How does a protein grip a surface crowded with negative charge? The site in question, on a DUF6809 family protein from Cohnella, is a set of helices rich in glutamate and glutamine, with a few hydrophobic side chains among them. A binder must displace water from these polar groups and offer them something in return.

The target sequence: MNEWIKEVIIERYEALSEKAESKSELMALKDQAAAYEKILIGQLSDDTQEVMSQWMELHDQMISLQKQWLYVKGVQDGLQLLIFLLFNEEMFES

The starting binder, a nanobody: QVQLVESGGGLVQPGGSLRLSCAASGFIFNFAETYWVRQAPGKGPEWLSHMSRYTGLKKYTDSVKGRFTISRDNAKNTLYLQMNSLKPDDTAVYYCVAKRKYFGGKKYWGQGTQVTVSS

A model of the two together, with the target as the first chain:
């Protein structure tokens, strides 16, 4: 039961993350990062590139966990705001 | 050294089931976009299933959707493909593939495991 709700939320998060990756500001930074990667490919052994990949991917995992958490909190905050605005009769008493 | 080793292939009758495994060494599957790919005789490779890094979101091609299930056990660093309701058309060599993000997005392929579905 709760697993299908998680899947819906994760599917939407993934779709939004994919759209965000195509924003022009991020693409400019990705181009700069790719230039540095090209230099490192020429300087580092295959084994060292593998270790660096895993290190960078660990950082990406930390960021992914933070982004997923923030996405869920944003949905929750939006629902709480809507509920407050639509059903809080106290707004009309002050 | 990155290595991917598939296992679990074999001969099975139509309607049967098999579970393929892909054990990884030299990297962590959770960090990679992971795939199951099959190649039937005389055909090009067919990318059957994909599992997103980190989130584990699963996607399937129409030909296997509802019959095949991709999964990942991060503790064992192993990718799985559960294949149910097998058909003769599913006969192929099955490969697990991992695509890394950095340094050109290197792809790593296993050696493949044969699956044969016939009466």
């Amino acid at each position: 039961m709760n697993e299908w709700i998680k899947e819906v939320i994760i599917e939407r998060y993934e779709a939004l993350s994919e759209k965000a990756e195509s924003k022009s500001e991020l693409m400019a930074l990705k181009d700069q990062a790719a230039a540095y990667e090209k230099i490192l490919i020429g300087q580092l052994s295959d084994d060292t590139q593998e270790v660096m990949s895993q290190w960078m991917e660990l950082h990406d995992q930390m960021i992914s966990l933070q982004k997923q958490w923030l996405y869920v909190k944003g949905v929750q905050d939006g629902l709480q705001l809507l509920i407050f605005l639509l059903f809080n009769e106290e707004m009309f008493e002050s | 050294q990155v290595q991917l080793v598939e296992s679990g292939g074999g001969l099975v009758q139509p309607g049967g089931s098999l579970r393929l495994s892909c054990a990884a060494s030299g990297f962590i599957f959770n960090f990679a976009e992971t795939y199951w790919v099959r190649q039937a005789p005389g055909k090009g490779p067919e990318w059957l299933s994909h599992m997103s890094r980190y989130t584990g979101l699963k996607k399937y091609t129409d030909s296997v959707k509802g019959r095949f299930t991709i999964s990942r056990d991060n503790a064992k660093n192993t990718l799985y493909l559960q294949m149910n309701s097998l058909k003769p058309d599913d006969t192929a060599v099955y490969y697990c593939v991992a695509k890394r993000k950095y340094f050109g997005g290197k792809k790593y392929w296993g050696q493949g495991t044969q699956v044969t579905v016939s009466s």

Residues are numbered sequentially along each chain, not by an antibody scheme. Everything here is computational: prediction, not an assay, supplies both structures and outcomes. Each variant is built on and compared with the template, the best design so far.

## Variant 1

Is F103M, in CDR3, a predicted improvement or a regression?

Result: An improvement. Like the phenylalanine, binder Met103 makes a backbone hydrogen bond to target Glu37 and lies against Ile41, Gln49, Met52 and Ser53, but it trades Met56 for Leu40. A flexible chain may fit this partly hydrophobic patch better than a rigid ring. This becomes the template.

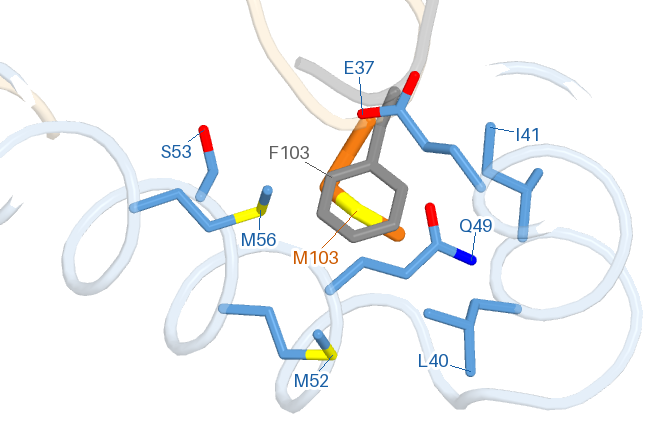
F103M, with the old side chain gray, the new one orange, and target residues including Glu37, Leu40 and Met52 blue. Throughout, dashed lines are the polar contacts of just the one model drawn; the description keeps to bonds found in a majority of the models.

## Variant 2

What is the expected effect of S52R, Y54G, M103L and G104S?

Result: Much weaker predicted binding. The pose shifts. In CDR2, Gly54 gives up the tyrosine's hold on target Glu57, Asp60, Gln61 and Ser64, and Arg52 finds no stable partner. Binder Leu103 loses the backbone bond to target Glu37, while Ser104 meets target Ile41. No single swap can be blamed.

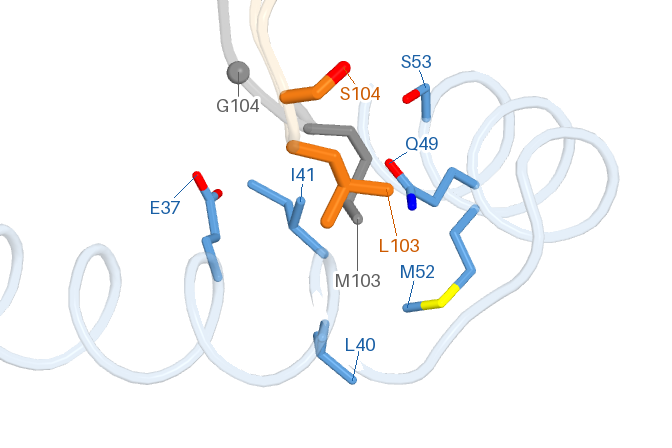
M103L and G104S near target Glu37, Ile41 and Gln49.

## Variant 3

If the template acquires S52Q and T55A, which way does predicted binding move?

Result: Sharply downward. Binder Thr55 hydrogen-bonds to target Glu14 and rests against Tyr13. Alanine lacks the hydroxyl, and neither it nor Gln52 keeps a lasting contact. Binder Tyr54 also loses much of its hold, suggesting that CDR2 loosens as a unit.

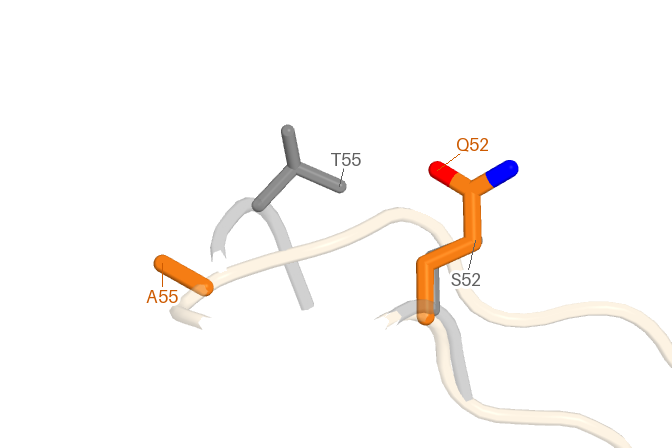
T55A and S52Q, with the old binder laid onto the new pose and no target residue near enough to draw.

## Variant 4

With F31N and R53K, is modelled binding tighter or looser?

Result: Tighter. In CDR1, Asn31 keeps only target Glu57, where phenylalanine also reaches Leu58 and Gln61. In CDR2, Lys53 merely grazes target Glu14 and Asp60, where arginine forms a salt bridge to Asp60. These thinner contacts do not explain the gain. Both swaps enter the template.

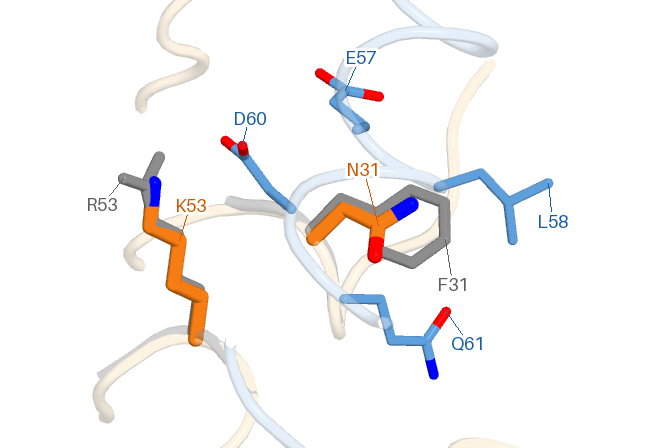
F31N and R53K beside target Glu57, Leu58, Asp60 and Gln61.

## Variant 5

In which direction do N31E and S52T take predicted binding?

Result: Far downward, with no reliable pose to inspect. In the template, binder Asn31 touches target Glu57, so a glutamate there could be repelled. Threonine might also disturb the hydrogen bond from binder Ser52 to target Glu14.

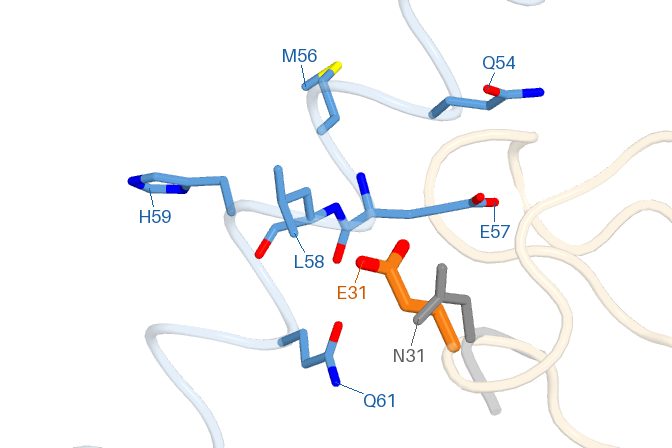
N31E laid onto the earlier pose, near target Glu57, Leu58 and Gln61.

## Variant 6

Is the variant with S52D, T55V, R100S and G104S predicted to bind more strongly?

Result: No, far more weakly, and its placement is uncertain. Binder Asp52 would face target Glu14 with a like charge, and Val55 cannot hydrogen-bond to it through its side chain. In CDR3, Ser100 forfeits arginine's salt bridges to target Glu50 and Glu57. Any of these could outweigh the swap at the peripheral binder position 104.

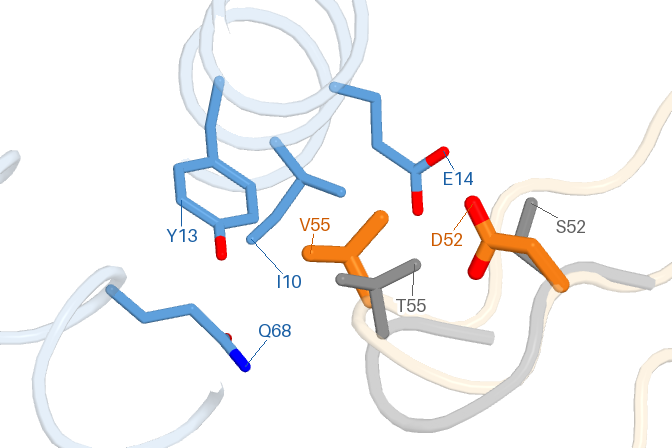
T55V and S52D laid onto the earlier pose, near target Ile10, Tyr13 and Glu14.

## Variant 7

Do G26P, E33D, S52R and Y54H add up to a predicted improvement or a regression?

Result: An improvement. Binder Arg52 now forms a salt bridge with target Glu14, which it fails to do in the shifted pose of variant 2. In CDR1, Pro26 settles against target Glu50 with a backbone hydrogen bond to Gln54, while Asp33 stays off the interface. Binder His54 keeps target Asp60, Gln61 and Ser64 but drops the bond to Glu57's backbone. The swaps share the credit and form the new template.

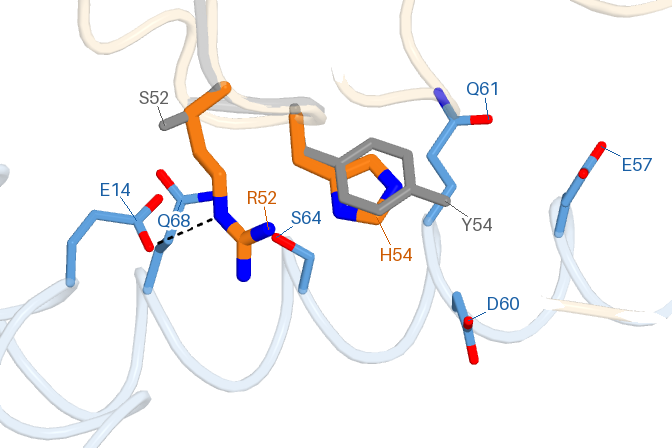
Y54H and S52R with target Glu14, Asp60, Gln61 and Ser64.

## Variant 8

What should we expect from P26S, N31H, R52K and R100N?

Result: A large predicted loss, with no trustworthy pose. The swaps disturb binder contacts with target Glu14, Glu50, Gln54 and Glu57 all at once. Binder Lys52 preserves a positive charge but Asn100 does not, making the latter one plausible cause.

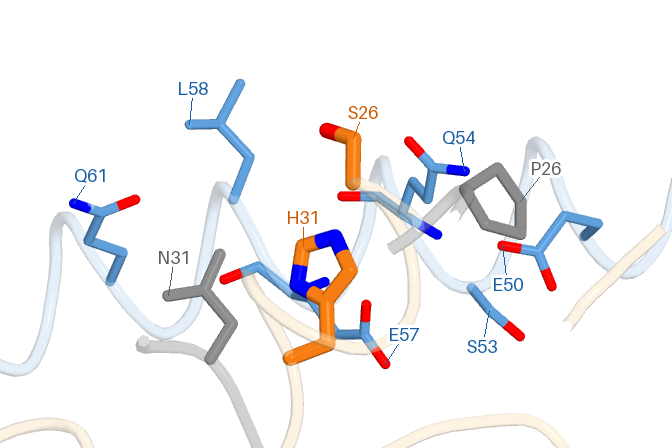
N31H and P26S laid onto the earlier pose, near target Glu50, Gln54 and Glu57.

## Variant 9

Suppose the template takes N30Y, R52I, H54N and R100P: where does computed binding go?

Result: Steeply down, and no dependable complex emerges. The binder loses the arginines that pair with target Glu14, Glu50 and Glu57, which may be explanation enough. The effects of binder Tyr30 and Asn54, both at positions near target Gln61, cannot be separated out.

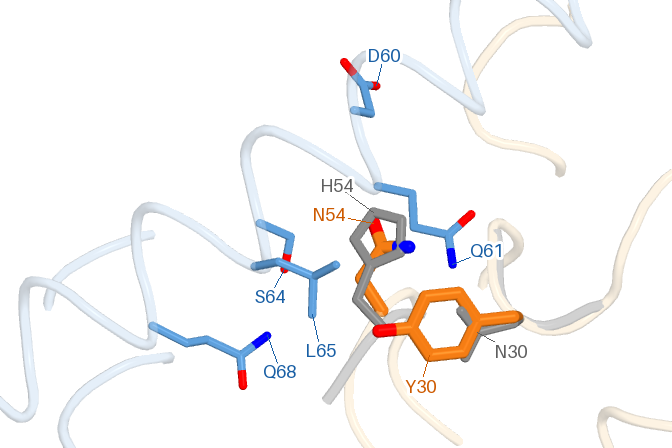
H54N and N30Y laid onto the earlier pose, near target Asp60, Gln61 and Ser64.

## Variant 10

Does Y102S, in CDR3, tighten or loosen predicted binding?

Result: Neither; it is about level. Binder Tyr102 lies along target Ser53, Met56 and Glu57 and hydrogen-bonds to Asp60. Serine keeps Met56 and bonds to Ser53 instead, while binder Lys53 and Lys101 form salt bridges with target Asp60, perhaps compensating. The template keeps tyrosine.

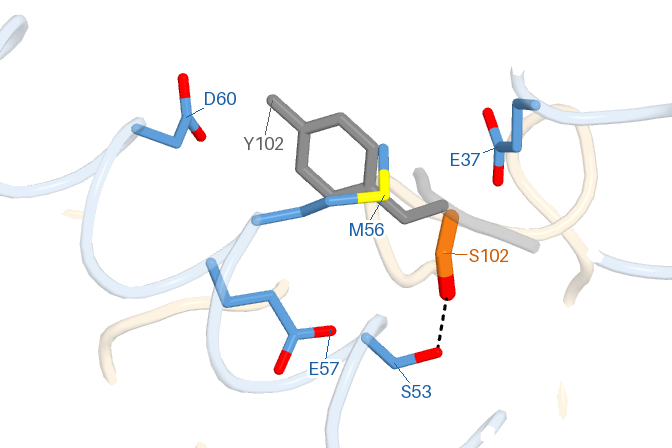
Y102S among target Ser53, Met56, Glu57 and Asp60.

## Variant 11

Which way does G104A shift modelled binding?

Result: No appreciable change. Binder Gly104 only brushes target Glu37 and Ile41, and alanine just as lightly meets Ile41 and Gln49. A methyl group at this edge apparently matters little, and glycine stays.

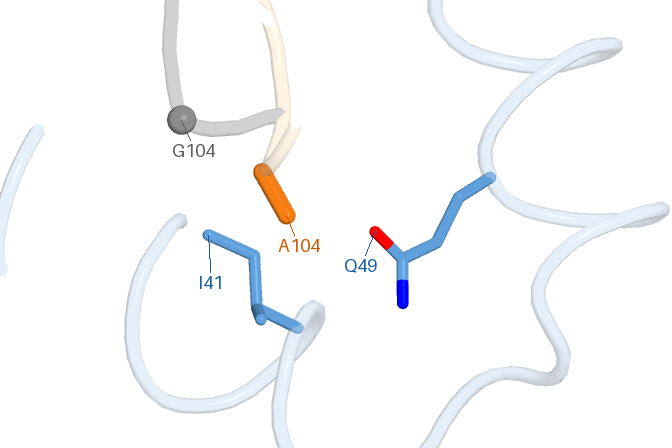
G104A beside target Ile41 and Gln49.

## Variant 12

Are R52V and T55Y predicted to strengthen binding?

Result: No, they weaken it greatly. Binder Val52 cannot form arginine's salt bridge to target Glu14. Binder Tyr55 reaches target Ile10 and Gln68 but abandons Tyr13 and the hydrogen bond to Glu14. New salt bridges to target Asp60 seem unable to make up for releasing that glutamate.

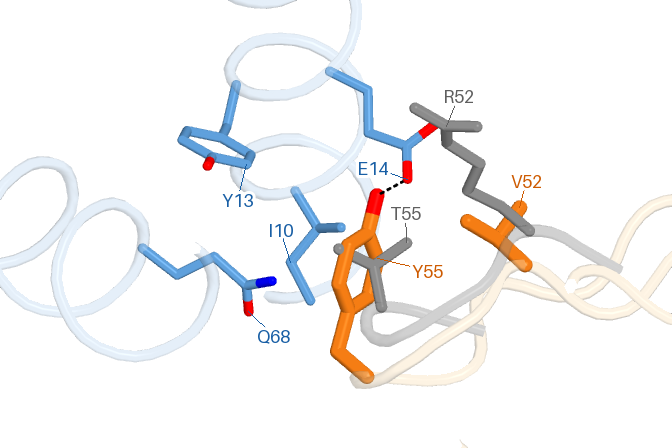
T55Y and R52V near target Ile10, Tyr13, Glu14 and Gln68.

## Variant 13

Is restoring tyrosine, H54Y, a predicted improvement or a regression?

Result: Neither; it performs on par. Both rings cover target Asp60, Gln61 and Ser64. Tyrosine regains the hydrogen bond to target Glu57's backbone, while binder Asn31 loses target Gln61. This suggests that variant 7 owes its gain mainly to its other swaps. Histidine remains.

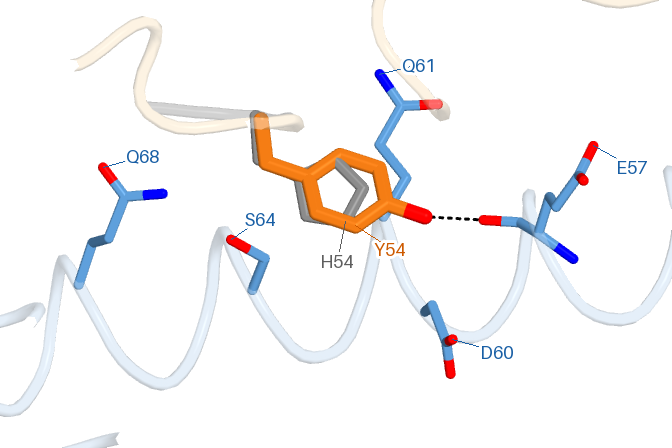
H54Y against target Glu57, Asp60, Gln61 and Ser64.

## Variant 14

What effect is expected of F27Y, T55G, L57I and R100Y?

Result: Greatly diminished predicted binding, without a credible pose. The binder gives up Thr55's hydrogen bond and Arg100's salt bridges, both likely costs. It also alters Leu57, which leans on target Ile10, Glu11 and Glu14, and the lightly engaged Phe27, so the cause stays unresolved.

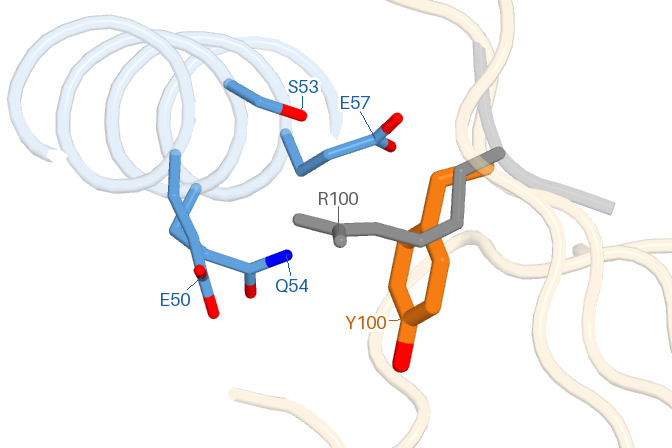
R100Y near target Glu50, Ser53, Gln54 and Glu57.

## Variant 15

If the template gains H54G and M103L, where does predicted binding head?

Result: Downward. Binder Leu103 keeps methionine's contacts, including the backbone bond to target Glu37, and adds Leu40 and Ile41. Binder Gly54 leaves target Asp60, Gln61 and Ser64 uncovered. The missing ring is the likelier cause, though neither swap is tested alone.

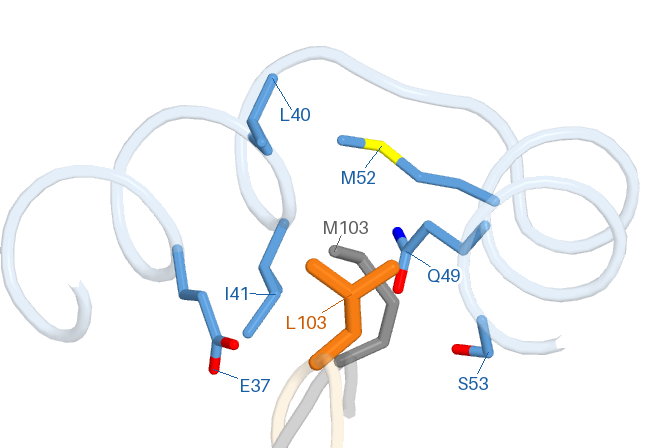
M103L among target Glu37, Leu40, Ile41, Gln49 and Met52.

## Variant 16

Do F27E and Y102H make for tighter or looser modelled binding?

Result: Much looser, with no convincing pose. Binder Phe27 sits at the fringe of target Glu50, Gln54 and Glu57, where a glutamate could be repelled. Since binder position 102 tolerates serine, suspicion falls more on F27E, but histidine is not cleared.

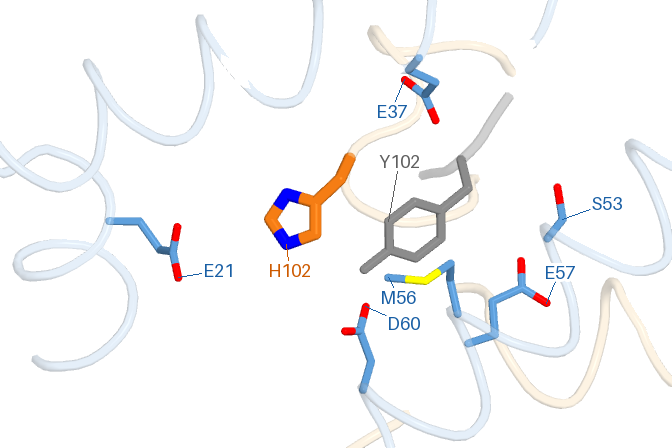
Y102H laid onto the earlier pose, near target Ser53, Met56, Glu57 and Asp60.

## Variant 17

In which direction does R100K move predicted binding?

Result: Strongly downward. Binder Arg100 bridges target Glu50 and Glu57, whereas lysine holds only Glu50. Binder Pro26 and Asn31 also lose contacts. The charge is unchanged, so the inference is that arginine's broad guanidinium group is needed to span these carboxylates.

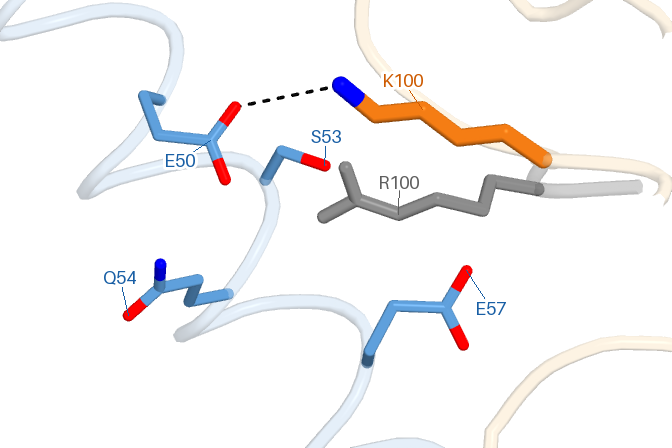
R100K with target Glu50, Ser53, Gln54 and Glu57.

## Variant 18

Is the H54E and L57K variant predicted to bind more strongly?

Result: No, much more weakly. Binder Lys57 forms salt bridges with target Glu11 and Glu14 but gives up leucine's contact with Ile10. Binder Glu54 leaves target Asp60 and Gln61, possibly repelled by the aspartate, and hydrogen-bonds to Tyr13, Ser64 and Gln68. New polar bonds apparently need not repay lost packing.

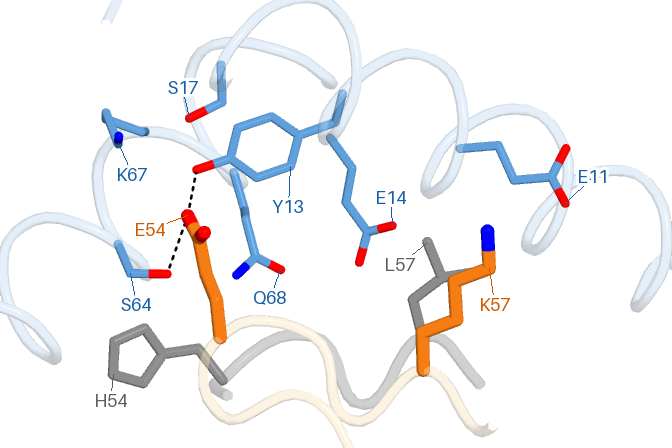
H54E and L57K near target Glu11, Tyr13, Glu14, Ser64 and Gln68.

## What the target asks of a binder

The best design is variant 7, which carries G26P, F31N, E33D, S52R, R53K, Y54H and F103M and is predicted to bind far better than the start, with a confidently modelled interface.

Its sequence: QVQLVESGGGLVQPGGSLRLSCAASPFIFNNADTYWVRQAPGKGPEWLSHMRKHTGLKKYTDSVKGRFTISRDNAKNTLYLQMNSLKPDDTAVYYCVAKRKYMGGKKYWGQGTQVTVSS

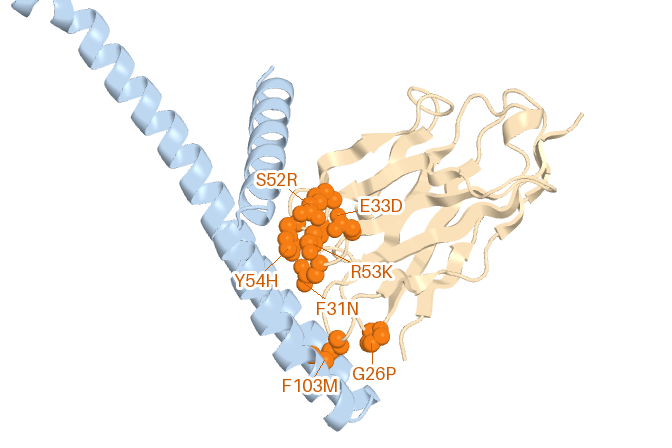
The final complex, with the target pale blue, the binder pale orange and side chains that differ from the start as orange spheres.

The predictions favor well-placed partners for the target's glutamates. The clearest case is binder Arg100, spanning target Glu50 and Glu57, where even lysine falls far short. They also favor holding target Glu14 with binder Arg52 and the hydroxyl of Thr55, although that evidence comes from combined swaps.

Around these anchors, the favored binder has a histidine or tyrosine ring at 54 over target Asp60, Gln61 and Ser64, leucine at 57 against target Ile10, and methionine rather than phenylalanine at 103 beside target Glu37 and Met52. Binder Pro26 and Asn31 support the interface from CDR1, while positions 102 and 104 accept serine and alanine respectively.

The predictions disfavor replacing Arg100, freeing target Glu14 or reducing binder position 54 to glycine. Every variant that brings an acid to binder position 27, 31, 52 or 54 also fares badly, always alongside other swaps. On this acidic surface, positive charge appears useful only when shape and position let it reach its partners without sacrificing close packing.